# An antibody Fv against a phage gp6-like head-tail connector protein

The starting design was an antibody Fv that sat against a largely helical, positively charged stretch of a phage gp6-like head-tail connector protein. A prediction model supplied every structure and binding outcome described here, and none was measured.

Target sequence: MSDLLEDVSNFLDITWDMDIRERKKLSGIVERGKAYLEGKIGFCDFESETQEKELLLNYCMYARAGQVDEFIQNYKSEIISLQMRSFRRKAGGCDAKT

Starting design: VH: EVQLEQSGAELMKPGASVKISCKATGYNYELKISEWIKQRPGHSLEWIGEIDIKSGQAYYNEKVKGKVTFTADASSNTAYMQLSSLTSEDSAVYYCARYYDSSEYWGQGTTLTVSS VL: DIELTQSPATLSVTPGDSVSLSCRASQSVEDDLHWYQQKSHESPRLLIKYASILSSGIPSRFSGSGSGTDFTLSINSVETEDFGVYFCQQEDDSSDTFGGGTKLDIK

Predicted structure:
């Protein structure tokens, strides 16, 4: 069973037991990251080891440092690549949509 | 399906203490944080505080310091809120809520009436 | 502490109307602002989290906008099931605060 918040915590090297407020703050960063990426890309799989999960982990790292604008700038090409994946699914998925 | 079952309504005298329970069922994954919210008739919602069910760590609204104590029993997935030194200002509906994986679950509410 | 002021206190509409509800914070809360719906004799239900993120299972006719101090909940084409009271909520490092609520009534 994958716990996304635990995966983010591990990626950020959080080795201590977070208190309730620390956990809620990190959870909020994760929720904002998911919404941002879903808004840009469409469907995202954050449970498997996907490119969009990698983006989410990095989003959380930048967001925790107050640098979401820098994330957007630094990962623009990766986001475009995933947007193009979603476009290809939509364009080539007419027979798969049934 | 996750369900939060709160203990039943309470009618209490001023000065007494009461303990309200909130048990989570219908899901085999632990809901870690229990939130507690007060709503007096005709008033808005008031956050009381929260407890981590597993660790027992609790965090309280400063306005309820000394009035409220949270406890939990992780093995039964149950959170408890005790209110002491009851006054008429404690008459309200009390809700528990739990948050997991983008979803928020609420109990049905427990009505507390404090009267002479 | 941060105060949340909701307006109007009551809003009367006919099903099919589109409405906007306001929440104003006494100081910036960035986007840590959430919206709840409470129908008569029911527990609150989370509609919108972090100003604009639609909660799971909530119809797309609900949307949220704003940041800082001014926030709006919008309902496009109100349905009969939408009548009730709407609360905004903010979280900070030490406590949570709810607004006074906006009652959405049928005209």
């Amino acid at each position: 069973m994958s716990d996304l918040l635990e995966d983010v915590s591990n990626f950020l090297d959080i080795t201590w037991d977070m208190d309730i407020r620390e956990r809620k703050k990190l959870s909020g960063i994760v929720e904002r990251g998911k919404a941002y990426l879903e808004g840009k890309i469409g469907f995202c799989d954050f449970e498997s080891e996907t490119q969009e999960k990698e983006l989410l982990l990095n989003y959380c790292m930048y967001a925790r440092a107050g640098q979401v604008d820098e994330f957007i700038q630094n990962y623009k090409s990766e986001i475009i690549s995933l947007q193009m994946r979603s476009f290809r699914r939509k364009a080539g998925g007419c027979d798969a949509k049934t | 399906e996750v369900q939060l079952e709160q203990s039943g309504a309470e009618l209490m005298k001023p000065g007494a203490s009461v303990k309200i329970s909130c048990k989570a069922t219908g899901y085999n994954y632990e809901l870690k944080i229990s939130e507690w919210i007060k709503q007096r008739p005709g008033h808005s919602l008031e956050w009381i505080g929260e407890i981590d069910i597993k660790s027992g760590q609790a965090y309280y609204n400063e306005k309820v310091k000394g009035k409220v104590t949270f406890t939990a029993d992780a093995s039964s997935n149950t959170a408890y809120m005790q209110l002491s030194s009851l006054t008429s200002e404690d008459s309200a509906v009390y809700y528990c809520a739990r948050y997991y994986d983008s979803s928020e679950y609420w109990g049905q509410g427990t009505t507390l009436t404090v009267s002479s | 502490d941060i105060e949340l002021t909701q307006s109007p206190a009551t809003l009367s509409v006919t099903p099919g109307d589109s409405v906007s509800l306001s929440c104003r914070a006494s100081q910036s809360v960035e986007d840590d602002l959430h919206w709840y719906q409470q129908k008569s004799h029911e527990s609150p239900r989370l509609l919108i989290k972090y100003a604009s993120i639609l909660s799971s299972g909530i119809p797309s006719r609900f949307s949220g906008s704003g940041s800082g101090t001014d926030f709006t909940l919008s309902i496009n084409s109100v349905e009969t099931e939408d009548f009730g009271v709407y609360f905004c909520q903010q979280e900070d490092d030490s406590s949570d605060t709810f607004g006074g609520g906006t009652k959405l009534d049928i005209k």

Heavy- and light-chain residues carry the prefixes H: and L:, and unprefixed residues belong to the target. Numbering is sequential along each chain and follows no antibody scheme.

H:I33, H:E50 and H:D52 enclosed the hydrophobic I20. Acidic side chains met the basic residues beyond it: H:E50 and L:D96 paired with R21; H:E35, H:E50 and L:E91 with K24; and L:D31 and L:D32 with R32. Framework residue L:K49 paired with E31, L:Y50 lay across G28, E31 and R32, and L:I53 rested on A35. Each variant was built from, and compared with, the best design so far, called the incumbent.

## Heavy-chain loops beside I20 and E31

H:I51V was predicted to make binding no different. Isoleucine and the smaller valine both only grazed I20 from CDR-H2, so the missing methyl group probably contributed little.

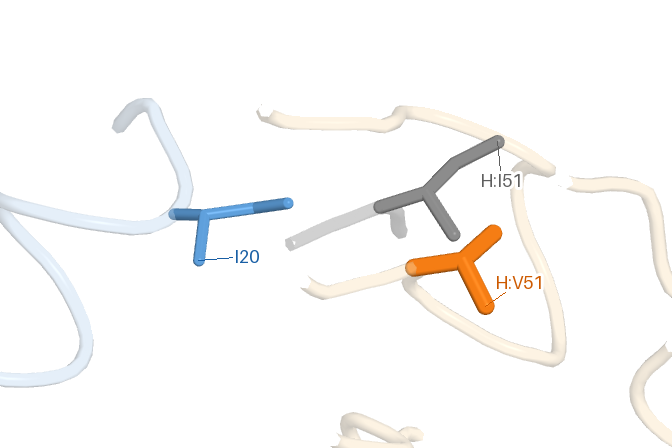
H:I51V beside target I20, with the old side chain gray, the new one orange and target residues blue. In every panel, a dashed line is a polar contact in that particular model; the text counts only contacts that most of the models share.

The H:S102V variant kept its predicted affinity. Valine could not replace the hydrogen bond from this CDR-H3 serine to E31 and found no steady contact. Other gains, including a salt bridge from H:D52 to R23, may have compensated. The starting design remained the incumbent.

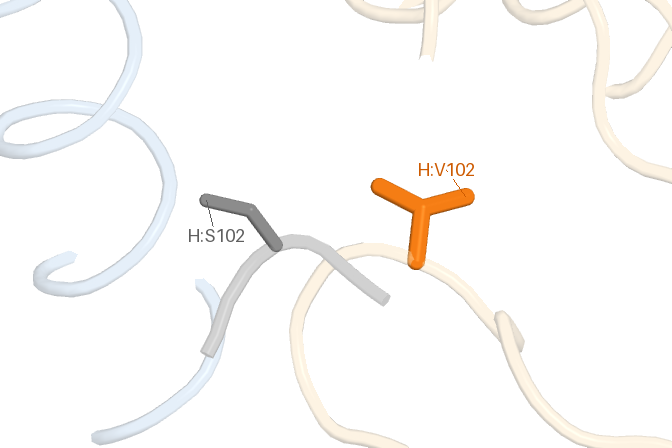
H:S102V, with the old binder laid onto the new pose and no target residue near enough to draw.

## Along the helix from I20 to R32

The computed outcome of L:D31N was a loss of binding. The CDR-L1 aspartate had lain against R32 and formed a salt bridge with it, whereas asparagine hardly reached it. Since the side chains are similar in size, charge was the likely difference.

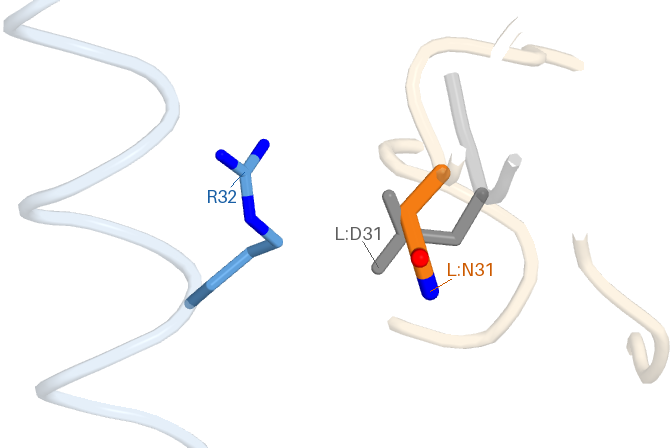
L:D31N beside target R32.

The H:I33M/H:Q57N variant was expected to bind worse. Methionine in CDR-H1 kept the I20 contact and reached K24, while the shorter asparagine in CDR-H2 retained only a faint touch on I20 and lost that on D19. These contacts did not explain the loss, and neither swap was isolated.

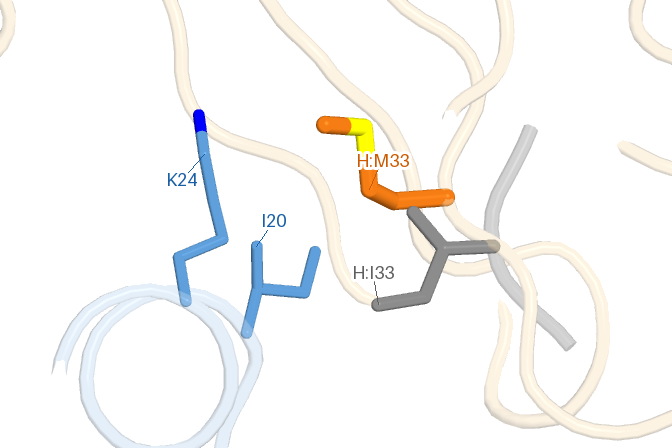
H:I33M beside target I20 and K24.

Introduced into CDR-H1, H:K32R improved the predicted affinity. Lysine had merely sat near the like charge of R23. Arginine stayed near that charge but also lay against R23 and formed a salt bridge with D17, while H:I33 gained contact with K24. The broad, flat guanidinium group plausibly suited a site offering both an acid and another arginine. This variant became the incumbent.

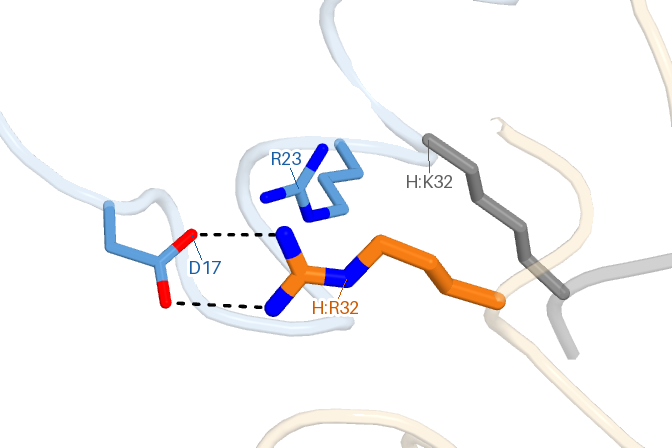
H:K32R beside target D17 and R23.

## The light chain along R21, E31 and R32

On prediction, L:D93E/L:S95Q left binding about the same. Both longer CDR-L3 side chains only skimmed R21, and the backbone hydrogen bond from position 93 disappeared, as did the L:E91 salt bridge to K24. New packing against K24 and E31 may have offset this.

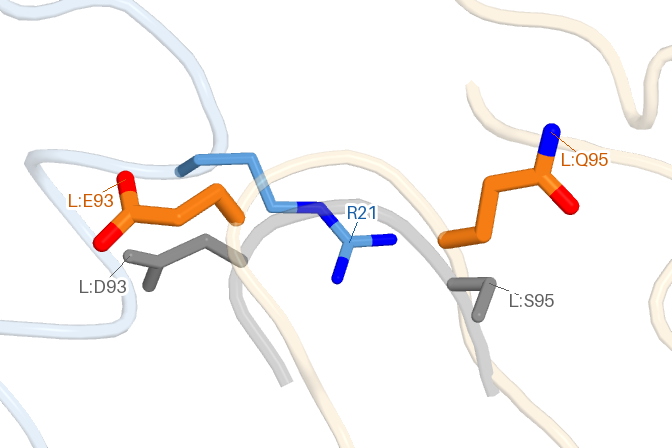
L:D93E/L:S95Q beside target R21.

The H:E35Y/L:K49R variant lost predicted affinity. Arginine preserved the salt bridge to E31, but tyrosine gave up the one to K24 and made no steady contact. Although L:D96 now paired with K24, the missing glutamate seemed the likelier cause; the pair could not prove it.

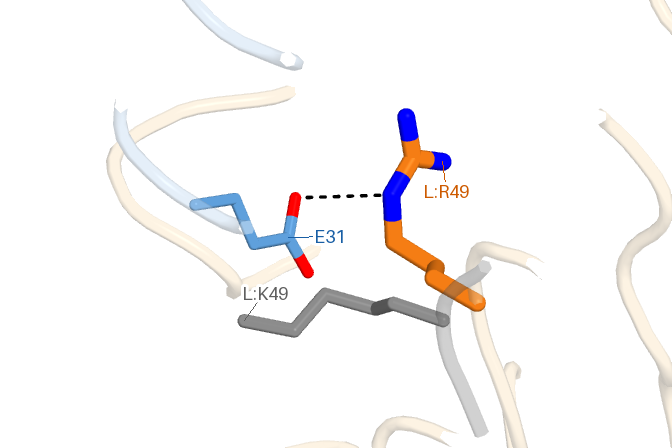
L:K49R beside target E31.

## Charge partners from D17 to R32

For H:R32V/L:D31S, the modelled outcome was weaker binding. Valine lost arginine's contacts with D17 and R23, and serine merely brushed target R32. Each swap replaced a charged partner with a small neutral residue, so either could have contributed.

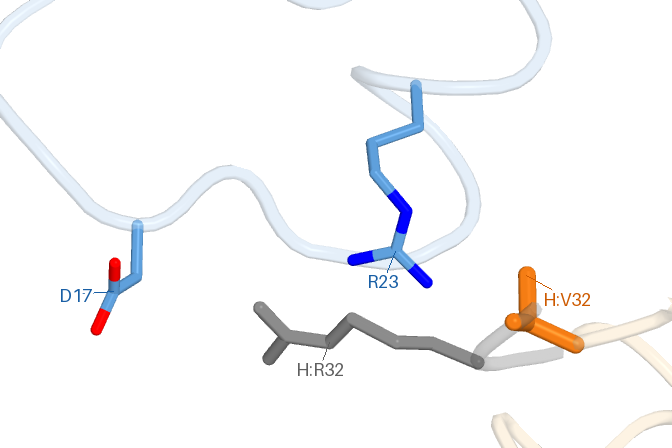
H:R32V beside target D17 and R23.

The H:R32Q/H:E50F variant was predicted to bind far worse, and no reliable placement on the target emerged. The swaps removed the partner of D17 and the CDR-H2 glutamate that bridged R21 and K24. A bulky, uncharged ring probably fitted poorly between those basic residues, though its share was unknown.

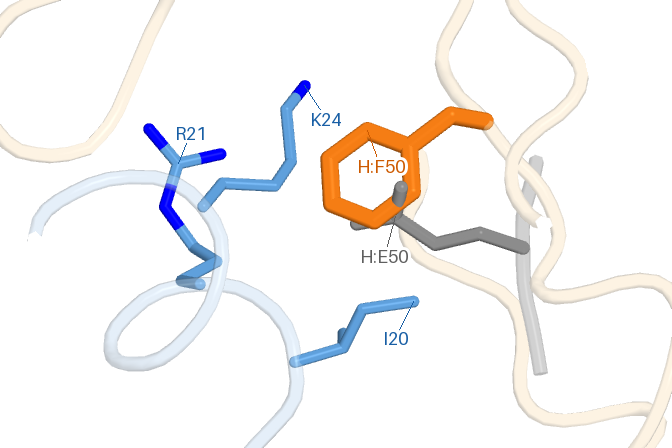
H:E50F with target I20, R21 and K24.

L:D31G compromised the computed affinity. Glycine left no steady contact where aspartate had paired with target R32, and L:Y50 also lost its packing on that arginine. Together with the asparagine result, this suggested that the position needed its negative charge.

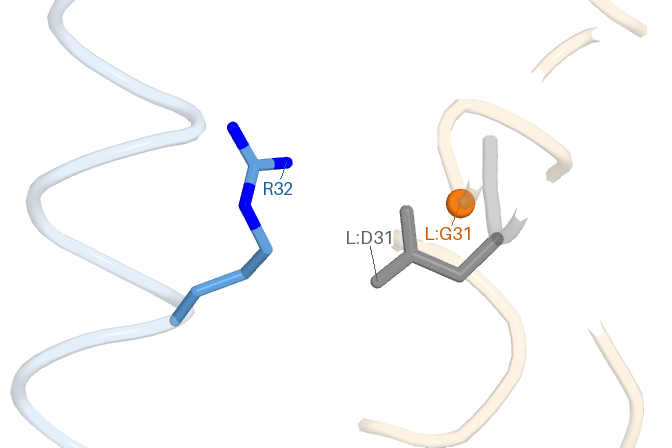
L:D31G beside target R32.

H:R32N/H:D52N was predicted to weaken binding. Asparagine at heavy position 32 lost D17 and scarcely met R23, while asparagine at 52 still rested on I20. Loss of the arginine's reach and charge was a plausible cause, but neutralizing H:D52 near a basic surface might also have mattered.

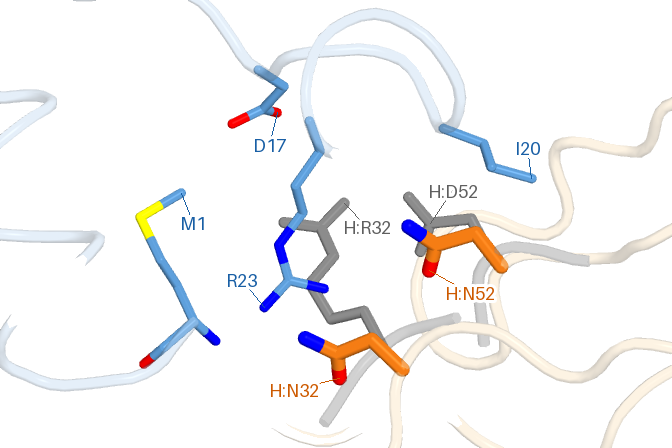
H:R32N/H:D52N with target M1, D17, I20 and R23.

## Around I20, R21 and K24

The L:E91P variant retained its predicted affinity. Proline in CDR-L3 gave up the salt bridge to K24, and the backbone hydrogen bond from L:D92 to R21 also went. K24 still had H:E35 and H:E50, which may have made this glutamate dispensable. The incumbent stood.

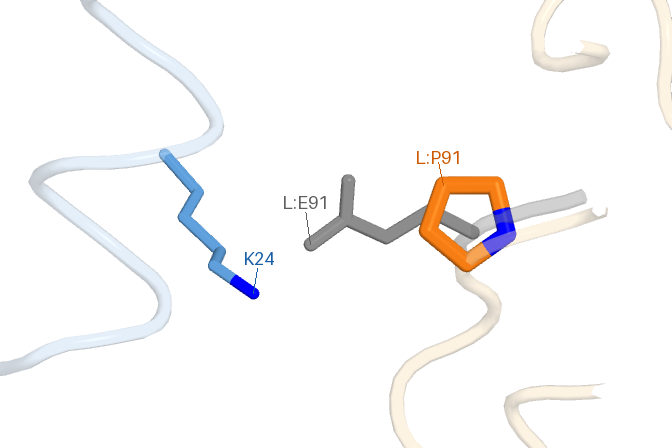
L:E91P beside target K24.

The predicted outcome of H:E50W/L:D32Q was a large loss, with no dependable bound arrangement. The swaps removed acidic partners of R21, K24 and R32. Once again a severe drop accompanied an aromatic residue at heavy position 50, and once again another swap prevented firm attribution.

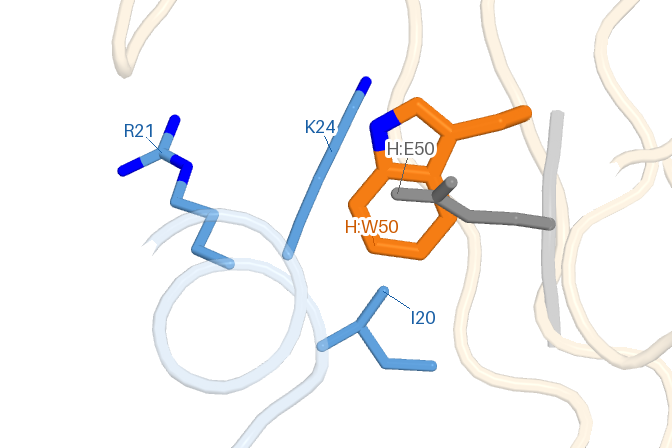
H:E50W with target I20, R21 and K24.

The L:D92G/L:S94T variant was expected to bind better. Glycine kept the backbone hydrogen bond to R21, which needed no side chain, and threonine, like serine, only grazed that residue. L:S95 gained a backbone hydrogen bond to R21, H:Q57 settled against I20 and H:Y99 against K24, while L:E91 lost its salt bridge. Glycine's flexibility may have let CDR-L3 fit more closely, but neither swap was tested alone. Both were carried into the new incumbent.

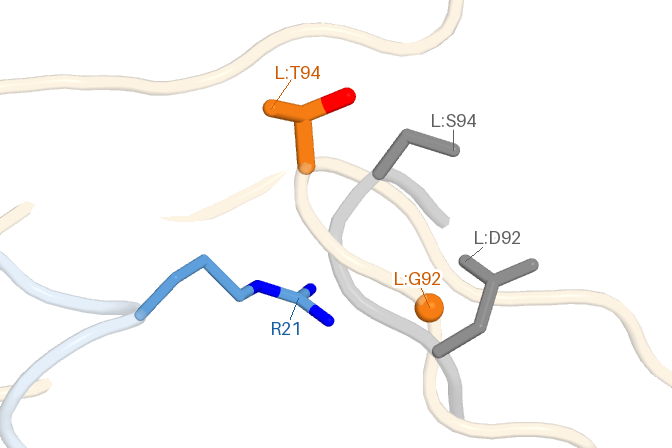
L:D92G/L:S94T beside target R21.

H:I33M/H:E35D lowered the modelled affinity. Methionine touched I20 and R23 but lost isoleucine's contact with K24, and H:Q57 slipped off I20. The shorter aspartate still paired with K24. Both variants containing H:I33M had fared worse, hinting that branched isoleucine fitted better, though methionine was never tried alone.

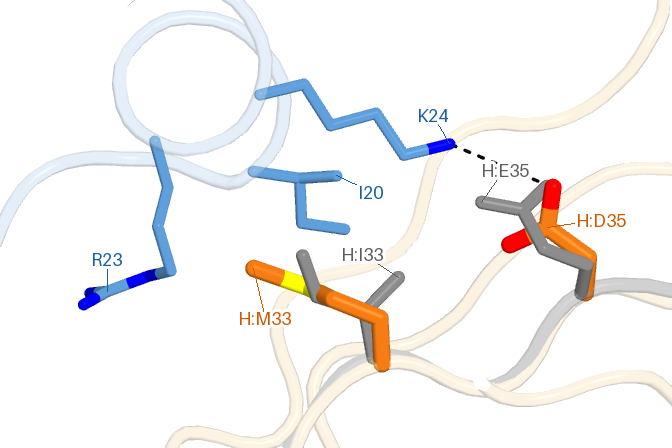
H:I33M/H:E35D with target I20, R23 and K24.

## The rim of the interface

H:D101S was predicted to make no real difference to binding. The CDR-H3 aspartate had only brushed S27, and serine lightly touched S27 and E31. Neither appeared to supply much of the interface.

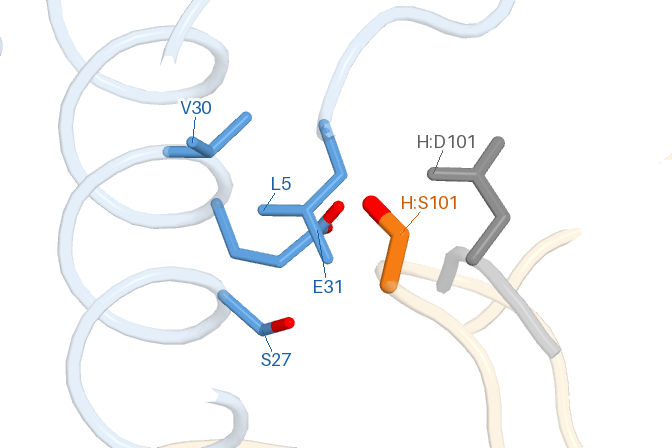
H:D101S with target L5, S27, V30 and E31.

The H:E30H variant held its computed affinity. Glutamate in CDR-H1 had made no steady contact, whereas histidine lay against D3 and hydrogen-bonded to it. At this edge, such a bond may have done little more than replace bonds to water.

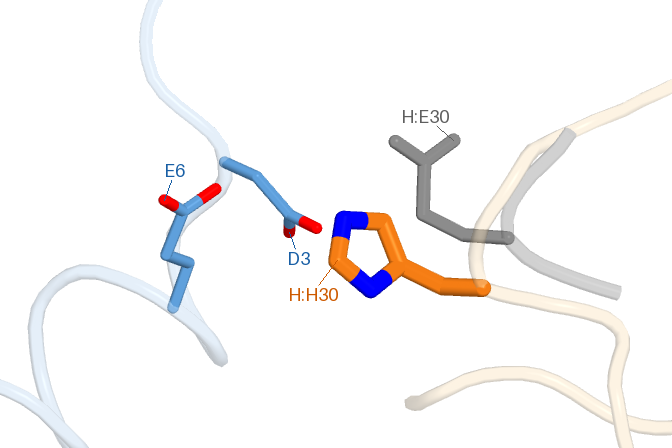
H:E30H beside target D3 and E6.

For H:S34N/L:D32N, the predicted outcome was essentially unchanged binding. Heavy position 34 made no steady contact before or after. Asparagine at light position 32 exchanged the salt bridge with R32 for a hydrogen bond, which apparently sufficed while L:D31 remained acidic. None of these rim swaps was carried forward.

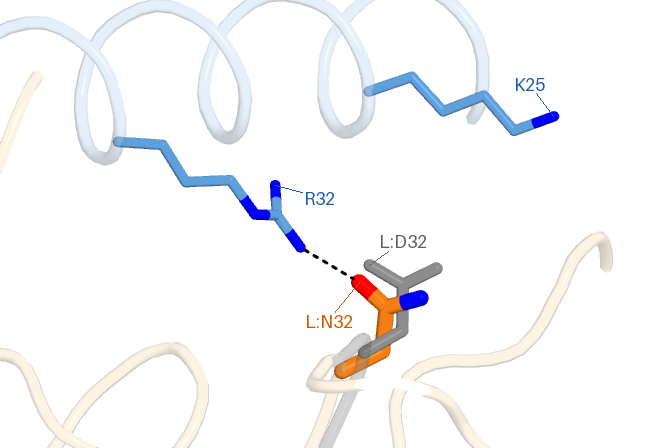
L:D32N beside target K25 and R32.

## What the target wants from a binder

The best design combined H:K32R with L:D92G/L:S94T. It was predicted to bind far better than the starting design, and its interface was modelled with confidence.

Final design: VH: EVQLEQSGAELMKPGASVKISCKATGYNYELRISEWIKQRPGHSLEWIGEIDIKSGQAYYNEKVKGKVTFTADASSNTAYMQLSSLTSEDSAVYYCARYYDSSEYWGQGTTLTVSS VL: DIELTQSPATLSVTPGDSVSLSCRASQSVEDDLHWYQQKSHESPRLLIKYASILSSGIPSRFSGSGSGTDFTLSINSVETEDFGVYFCQQEGDTSDTFGGGTKLDIK

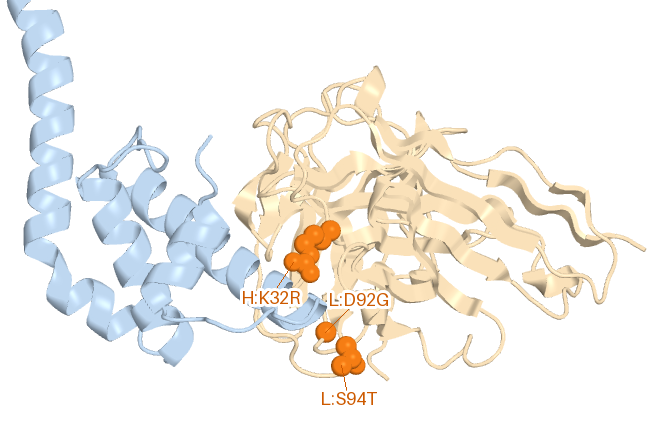
The whole final complex, with the target pale blue, the binder pale orange and side chains that differ from the start as orange spheres.

The predictions favored a binder that surrounded I20 and matched the charges on either side. Single swaps gave the clearest evidence: arginine at heavy position 32 to reach D17 and R23, and aspartate at light position 31 to pair with target R32. Paired swaps supported keeping H:E50 for R21 and K24, H:E35 for K24, and the branched, hydrophobic H:I33 against I20.

CDR-L3 did best with L:G92 and L:T94, holding R21 through backbone hydrogen bonds alongside the L:D96 salt bridge. H:Q57 and H:Y59 covered D19 and I20, H:Y99 rested on K24, and L:K49, L:Y50 and L:I53 held the far end around E31 and A35, although these roles rested mainly on modelled contacts.

Not every polar contact mattered: L:E91 and H:S102 were replaceable, L:D32 tolerated asparagine, and an added bond to D3 brought no evident gain. The predictions argued against neutral residues at light position 31 and, from paired swaps only, against losing the arginine at heavy position 32, methionine at heavy position 33, and aromatic rings in place of H:E35 or, above all, H:E50.